Side-chain replacements in a minibinder against a Methylosinus protein

The target was a plasmid stabilization protein from Methylosinus, possibly one domain of it: MARLVVTKLAEADLAGILAGVASEAGVGTAEKYCARFESFFDRLSVYPESYPTRPSLGSHIRVGVVFPYLVIYRHDAAEDMIGVLRILHGRRDITRDLLRA

The starting binder was: MESEEERLDKAARERIERLKEELKSNPRISSVLASAIAEAEKANSPTARLEAVAAVALQLRLYRKFDRSDFDLER

The two are predicted to dock like this:
Amino acid sequence: MARLVVTKLAEADLAGILAGVASEAGVGTAEKYCARFESFFDRLSVYPESYPTRPSLGSHIRVGVVFPYLVIYRHDAAEDMIGVLRILHGRRDITRDLLRA
Amino acid sequence: MESEEERLDKAARERIERLKEELKSNPRISSVLASAIAEAEKANSPTARLEAVAAVALQLRLYRKFDRSDFDLER
């Protein structure tokens, strides 16, 4: 199974998502999203390349989905590692600048 | 008699203190998590505090999926 790590930006993205959902839709709904993210990360660590690449965003960049959010990640096959770069609402235009912060 | 809101706020404050103690004993504290706890502690109402602390707890639950103590990755 691939090692799963996150950037500070992706960690902040998750914090903002969970806090926002808890505030707007309630703690129960936030917990449901947390469980969906957990399942997504469990699956991703077993199948790191199950989502398509997005070369316009950078080398080895892939985009997974936990609707309505996009999980922008990189798979480093040599290190057997998944780096989660950002987690953004699917409405946003995603550019390379959003990944570098 | 203690209102429902007061009971929930007391529970939220107690949970914040447990989270702070857990993170103090763990040298792998993320700055994002520390900031989230501080925001929960500073919440303006019992409802806001309850929601904020629940969100921090969910973030910590997700943290267990990640390998390594820090979340800084090269980009």

All structures and binding outcomes here are computational predictions, not assay results.

Round 1. The binder received Glu51Leu + Asp67Trp + Phe71Glu. Glu51 had grazed target Ala22, Ser23 and Val27, Asp67 had formed a salt bridge with target Arg3 and a backbone hydrogen bond with Leu4, and Phe71 had rested on target Val6. The prediction flagged a large affinity loss. In a shifted pose, Leu51 and Trp67 found hydrophobic contacts, but these apparently could not offset losing Asp67's polar bonds and Phe71's contact.

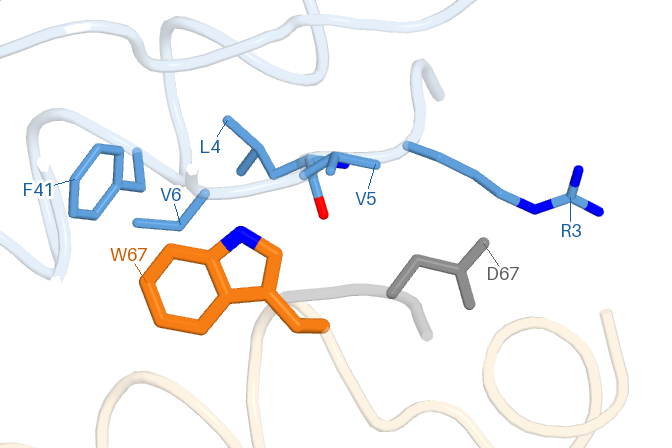
Asp67Trp is shown near target Arg3, Leu4, Val5, Val6 and Phe41, with the old side chain gray, the new one orange and the target blue. Here and below, any dashes link polar atoms that lie close in one sampled model; a bond that most other predictions lack is treated as absent in the text.

Round 2. Ala55Glu + Arg75Gly replaced an alanine lying against target Leu18 and Ala19 and an arginine with no lasting contact. Predicted binding was greatly weakened relative to the incumbent, still the starting design. The binder could not be placed reliably. A carboxylate on that nonpolar patch was the likelier cause, though it was not tested alone.

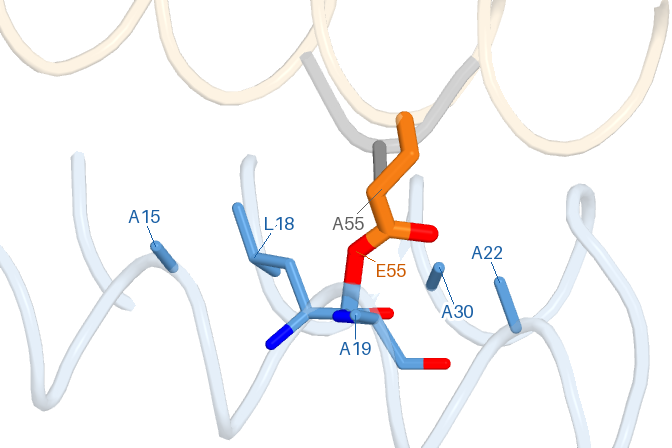
Ala55Glu is shown with target Ala15, Leu18, Ala19, Ala22 and Ala30.

Round 3. Tyr63Leu altered a residue in the binder's third helix that had no consistent target contact. With it, binding was expected to go up, and this design became the incumbent. Leu63 met target Glu11, and binder Phe66 gained target Val5. The smaller leucine may have let the helix settle more closely.

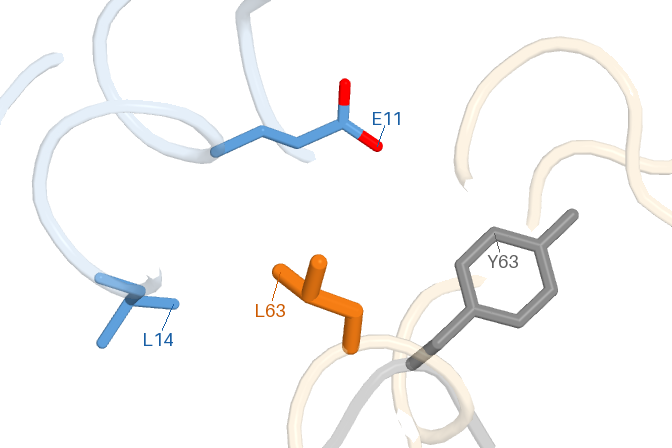
Tyr63Leu is shown with target Glu11 and Leu14.

Round 4. Glu51Arg + Leu58Ala + Asp67Glu came next. Glu51 had skimmed target Val27, Leu58 had covered target Ala30, Glu31 and Cys34, and Asp67 had bonded to target Arg3 and Leu4. A large predicted affinity loss followed. Glu67 kept those bonds, but Ala58 no longer reached Ala30, the pose moved, and binder Arg61 lost its salt bridge to target Glu31. Removing leucine's bulk plausibly left the helix undersupported.

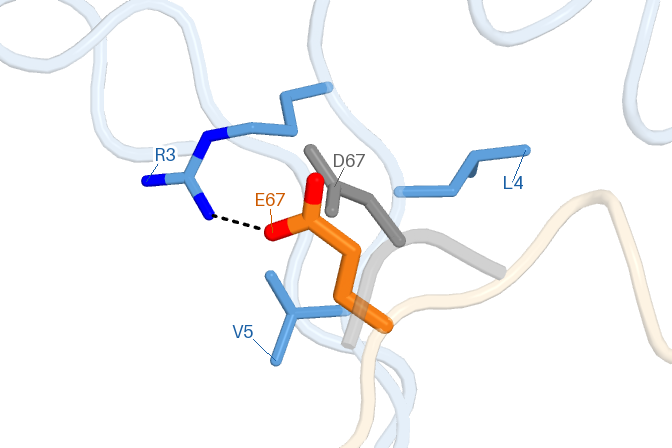
Asp67Glu is shown with target Arg3, Leu4 and Val5.

Round 5. Lys65His replaced a lysine that lay along target Glu38 and formed a salt bridge with Asp42. Modelled binding was weaker than the incumbent's. His65 kept the Glu38 contact and hydrogen-bonded to Asp42, while binder Asp67 lost both polar links in a shifted pose. The mostly neutral histidine probably sacrificed charge attraction without compensation in this setting.

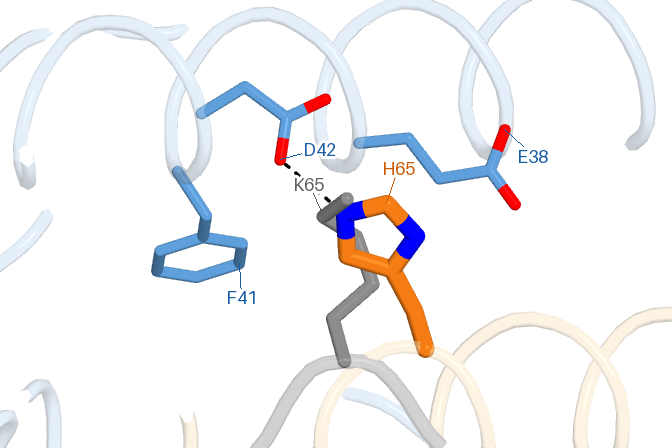
Lys65His is shown with target Glu38, Phe41 and Asp42.

Round 6. Ile29Leu altered a second-helix residue that only brushed target Glu11. Binding was predicted to stay about flat, and the incumbent was retained. Leu29 was equally peripheral, which probably explained why exchanging these isomers mattered little.

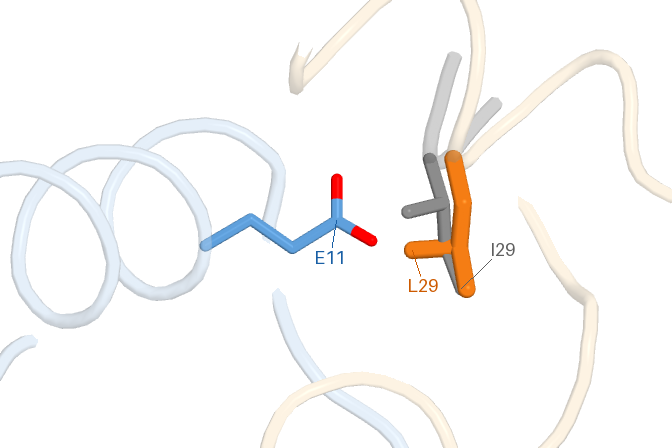
Ile29Leu is shown with target Glu11.

Round 7. Ser69Leu + Asp70Ser replaced a serine with no stable contact and an aspartate paired with target Arg3. The prediction flagged an affinity gain, making this design the incumbent. Leu69 lay against target Val6, while Ser70 made a backbone hydrogen bond with Val6, touched Lys8 and hydrogen-bonded to Glu11. Together these apparently outweighed the lost salt bridges from binder positions 67 and 70 to Arg3.

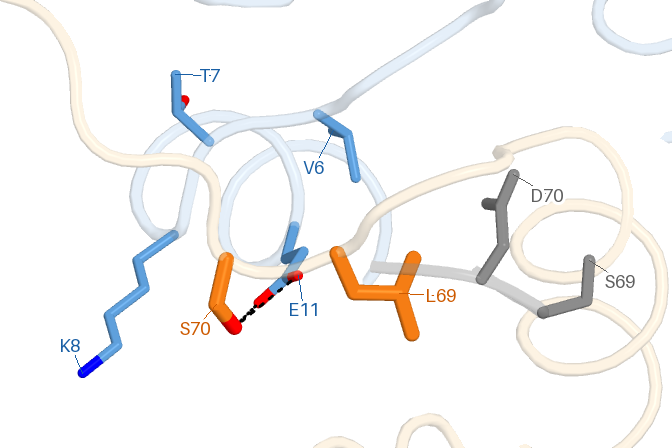
Ser69Leu + Asp70Ser is shown with target Val6, Thr7, Lys8 and Glu11, the old binder laid onto the new pose.

Round 8. Leu58Ile + Leu73Glu changed one leucine facing target Ala30, Glu31 and Cys34 and another resting on target Thr7 and Leu85. Computed binding weakened greatly. Ile58 kept its partners, but Glu73 merely grazed target Arg3, and the pose shifted. Exchanging a hydrophobic tail contact for a charge was one likely cost.

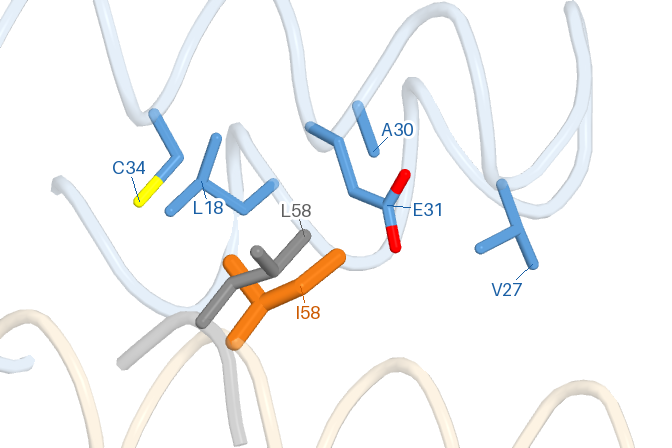
Leu58Ile is shown with target Leu18, Val27, Ala30, Glu31 and Cys34.

Round 9. The binder received Val32Arg + Phe71Val + Leu73Trp. Val32 had touched target Glu11, Phe71 had contacted target Val5 and Met81 and bonded to Val6 through its backbone, and Leu73 had met target Thr7 and Leu85. Binding was expected to fall sharply. Arg32 met target Ala12 and Trp73 spread across a broad patch, but Val71 only skimmed target Lys8 and binder Leu69 left Val6. Tryptophan's added contacts apparently could not repay the disturbance nearby.

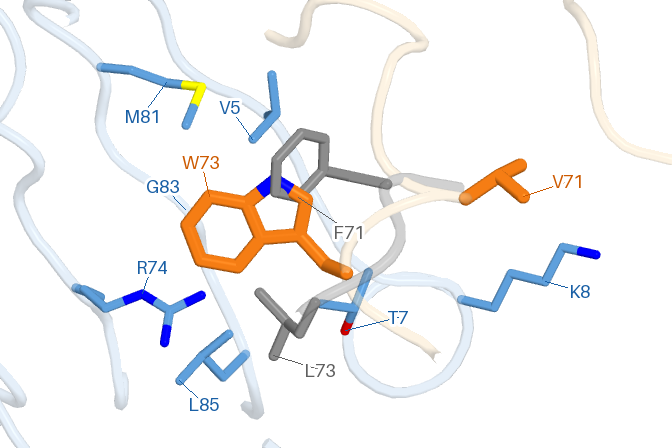
Phe71Val + Leu73Trp is shown with target Val5, Thr7, Lys8, Arg74, Met81, Gly83 and Leu85.

Round 10. Ala55Tyr + Phe71His replaced the alanine against target Ala19 and the phenylalanine engaging target Val5, Val6 and Met81. The prediction indicated an affinity loss. Tyr55 still met Ala19, but His71 moved to target Arg3, and binder Leu62 lost target Phe37 and Phe41 as the pose changed. Either tyrosine's bulk or histidine's polarity could have been responsible.

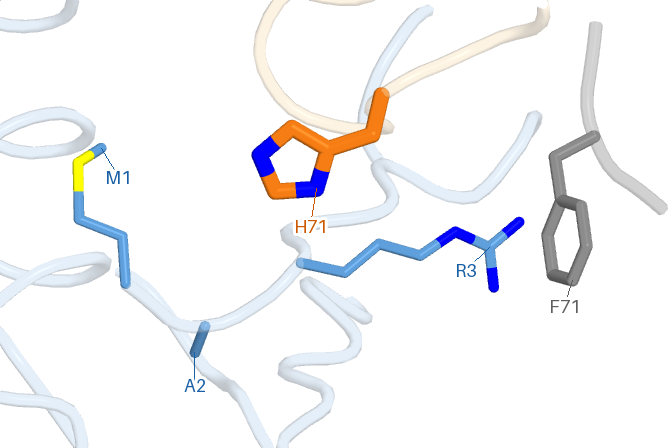
Phe71His is shown with target Met1, Ala2 and Arg3, the old binder laid onto the new pose.

Round 11. Leu58Ile + Asp67Glu altered the leucine on target Ala30, Glu31 and Cys34 and the aspartate engaging target Arg3 and Leu4. Predicted binding was much weaker than the incumbent's. Ile58 added target Val27, but Glu67 held no lasting contact and the pose shifted. As in round 8, beta-branched isoleucine may have seated the helix differently, although neither round isolated it.

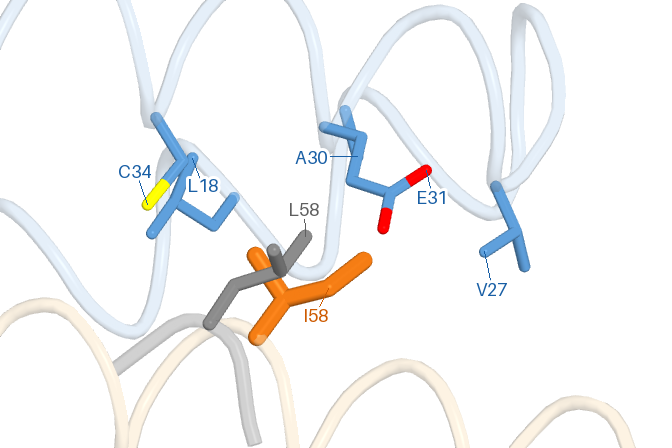
Leu58Ile is shown with target Leu18, Val27, Ala30, Glu31 and Cys34.

Round 12. In Leu62Phe + Leu73Ile, the first leucine had nestled among target Cys34, Phe37, Glu38 and Phe41, and the second had touched target Thr7 and Leu85. Binding was expected to drop steeply. No dependable arrangement emerged. A rigid ring may have overfilled the central site, though the tail replacement could have contributed.

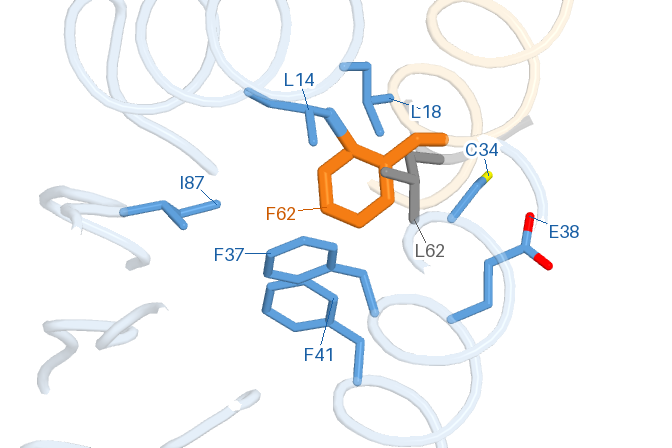
Leu62Phe is shown with target Leu14, Leu18, Cys34, Phe37, Glu38, Phe41 and Ile87.

Round 13. Ala54Gln replaced an alanine resting on target Val27. The prediction flagged a large affinity loss. Gln54 still touched Val27, but binder Ala55 lost target Ala19, and binder Arg68 lost target Val5 and Val6. A long polar side chain probably fitted poorly at this close, nonpolar approach.

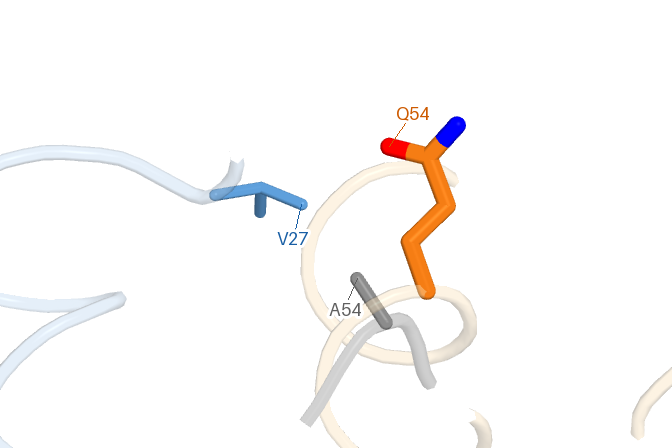
Ala54Gln is shown with target Val27.

Round 14. Lys65Ile replaced the lysine engaging target Glu38 and Asp42. Modelled binding was greatly weakened. Ile65 touched only Glu38, the pose moved, and binder Arg61 lost target Glu31. Unlike histidine, isoleucine offered Asp42 no polar partner, which may explain the heavier penalty.

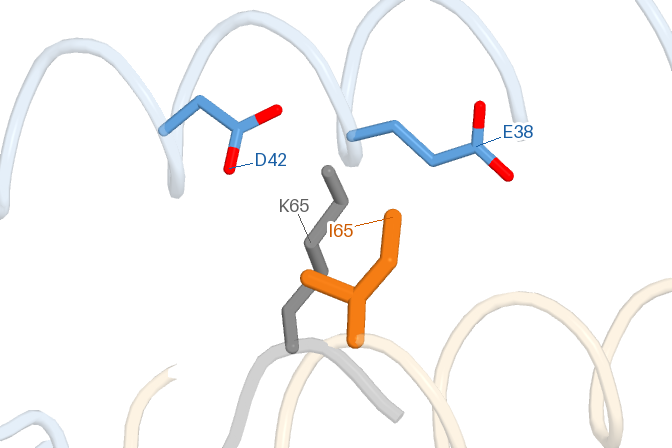
Lys65Ile is shown with target Glu38 and Asp42.

Round 15. Ala54Met + Arg61Glu changed the alanine on target Val27 and an arginine that formed salt bridges with target Glu31 and Glu38. Binding was predicted to go far down. Met54 kept Val27, but Glu61 had no steady partner in the shifted pose. Repulsion from the two glutamates was a likely cause, possibly compounded by crowding at position 54.

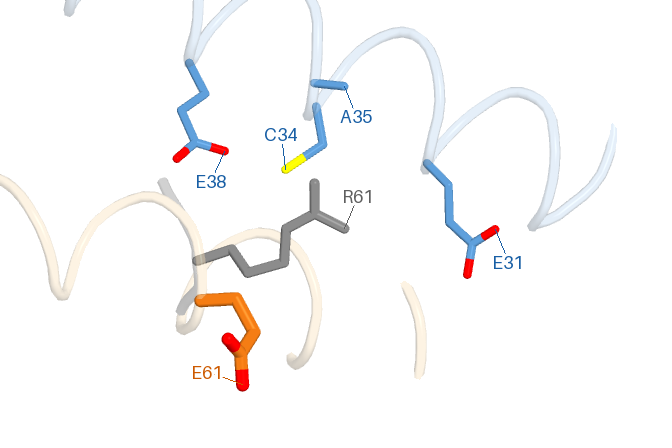
Arg61Glu is shown with target Glu31, Cys34, Ala35 and Glu38.

Round 16. Val32Ser + Leu73Ala shortened residues that had touched target Glu11 and target Thr7 and Leu85, respectively. The prediction pointed to an affinity loss. Ser32 only brushed Glu11 and Ala12, Ala73 had no lasting contact, and binder Arg68 and Leu69 released target Val6. Less hydrophobic surface probably loosened the fit.

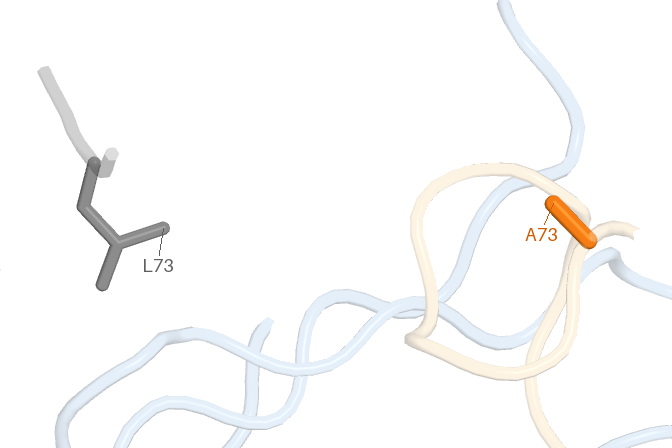
Leu73Ala is shown with the old binder laid onto the new pose and no target residue close enough to draw.

Round 17. Ala55Ser added a hydroxyl to the residue against target Ala19. Computed binding was weaker than the incumbent's. Ser55 made only glancing contact with target Leu18, Ala19 and Ala22, whose nonpolar side chains presumably offered the hydroxyl nothing in return for shedding water.

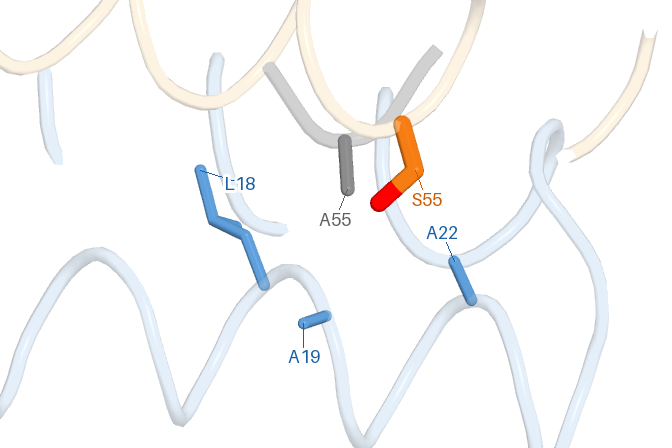
Ala55Ser is shown with target Leu18, Ala19 and Ala22.

Round 18. The binder received Gln59Arg + Phe71Leu + Leu73Lys. Gln59 had lain on target Ala15, Phe71 on target Val5, Val6 and Met81, and Leu73 on target Thr7 and Leu85. Binding was expected to go down. Arg59 kept Ala15, and Leu71 kept Val5 and Val6 while trading Met81 for Thr7. Lys73 found no stable partner, and binder Ser70 lost its bonds to target Glu11, suggesting a less securely held tail.

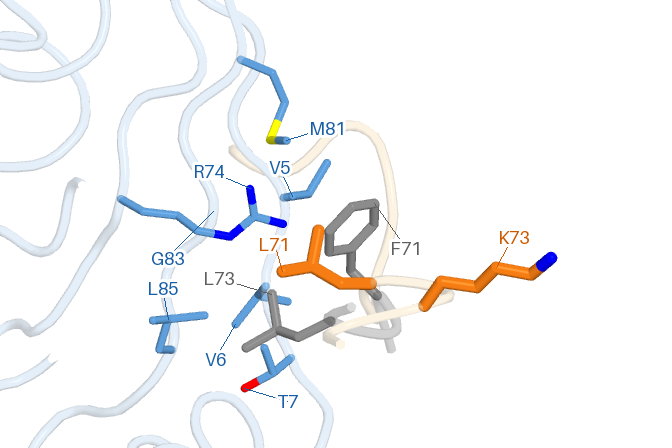
Phe71Leu + Leu73Lys is shown with target Val5, Val6, Thr7, Arg74, Met81, Gly83 and Leu85.

Round 19. Ala55Val + Lys65His + Phe66Leu came next. Ala55 had touched target Ala19, Lys65 target Glu38 and Asp42, and Phe66 target Leu4, Val5, Val6, Phe41 and Val84. The prediction flagged an affinity gain, and this design became the incumbent. Val55 kept Ala19, His65 hydrogen-bonded to Asp42, and Leu66 retained Leu4, Val6 and Phe41. The pose shifted, giving binder Arg28 a salt bridge to target Glu11, Gln59 a hydrogen bond to target Ala15's backbone, and Leu62 contact with target Leu18. Because Lys65His alone had been unfavorable earlier, the combination may have allowed better seating, but no single replacement could be credited.

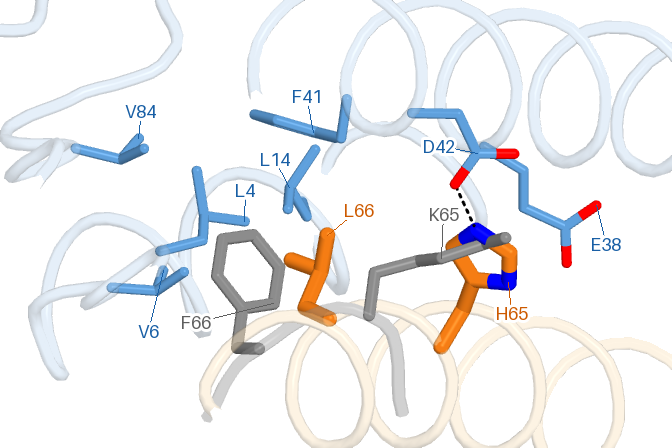
Lys65His + Phe66Leu is shown with target Leu4, Val6, Leu14, Glu38, Phe41, Asp42 and Val84.

The best design carried Ala55Val + Tyr63Leu + Lys65His + Phe66Leu + Ser69Leu + Asp70Ser. It had a confidently modelled interface and was predicted to bind far better than the starting design. Its sequence was: MESEEERLDKAARERIERLKEELKSNPRISSVLASAIAEAEKANSPTARLEAVAVVALQLRLLRHLDRLSFDLER

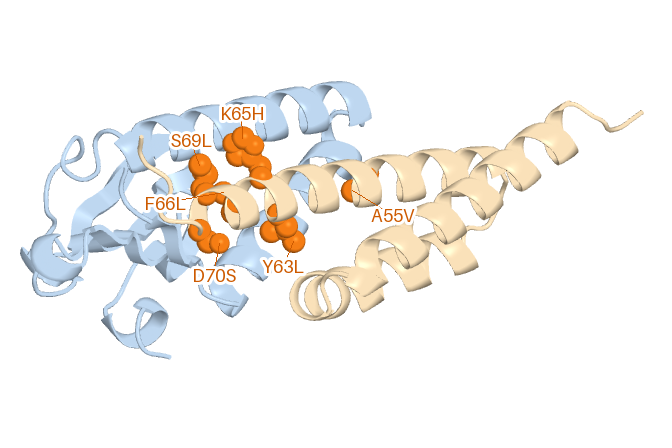
The final complex is shown with the target pale blue, the binder pale orange and side chains differing from the start as orange spheres.

The predictions favored a binder whose third helix laid modestly sized nonpolar side chains along the target. Binder Ala54 and Val55 faced target Val27 and Ala19. Binder Leu58 covered target Ala30, Glu31 and Cys34, and Leu62 sat among target Leu14, Leu18, Phe37 and Glu38. Binder Leu66 and Leu69 both met target Leu4 and Phe41, with Leu69 also bonding to Leu4's backbone, while binder Leu63 touched target Glu11.

Around this core, the predictions favored positive charges or hydrogen-bonding partners for the target's acids: binder Arg61 for Glu31 and Glu38, Arg28 for Glu11, and lysine or, in the final combination, histidine at 65 for Asp42.

The clearest things to avoid, each tested alone, were glutamine at binder position 54, serine at 55 and isoleucine at 65. Combined replacements also argued, less directly, against an acid at 55 or 61, a large ring at 55 or 62, and alanine or isoleucine at 58. Every design that altered binder Asp67, Phe71 or Leu73 was predicted to bind less well, although none was altered alone and none held a steady target contact in the final model.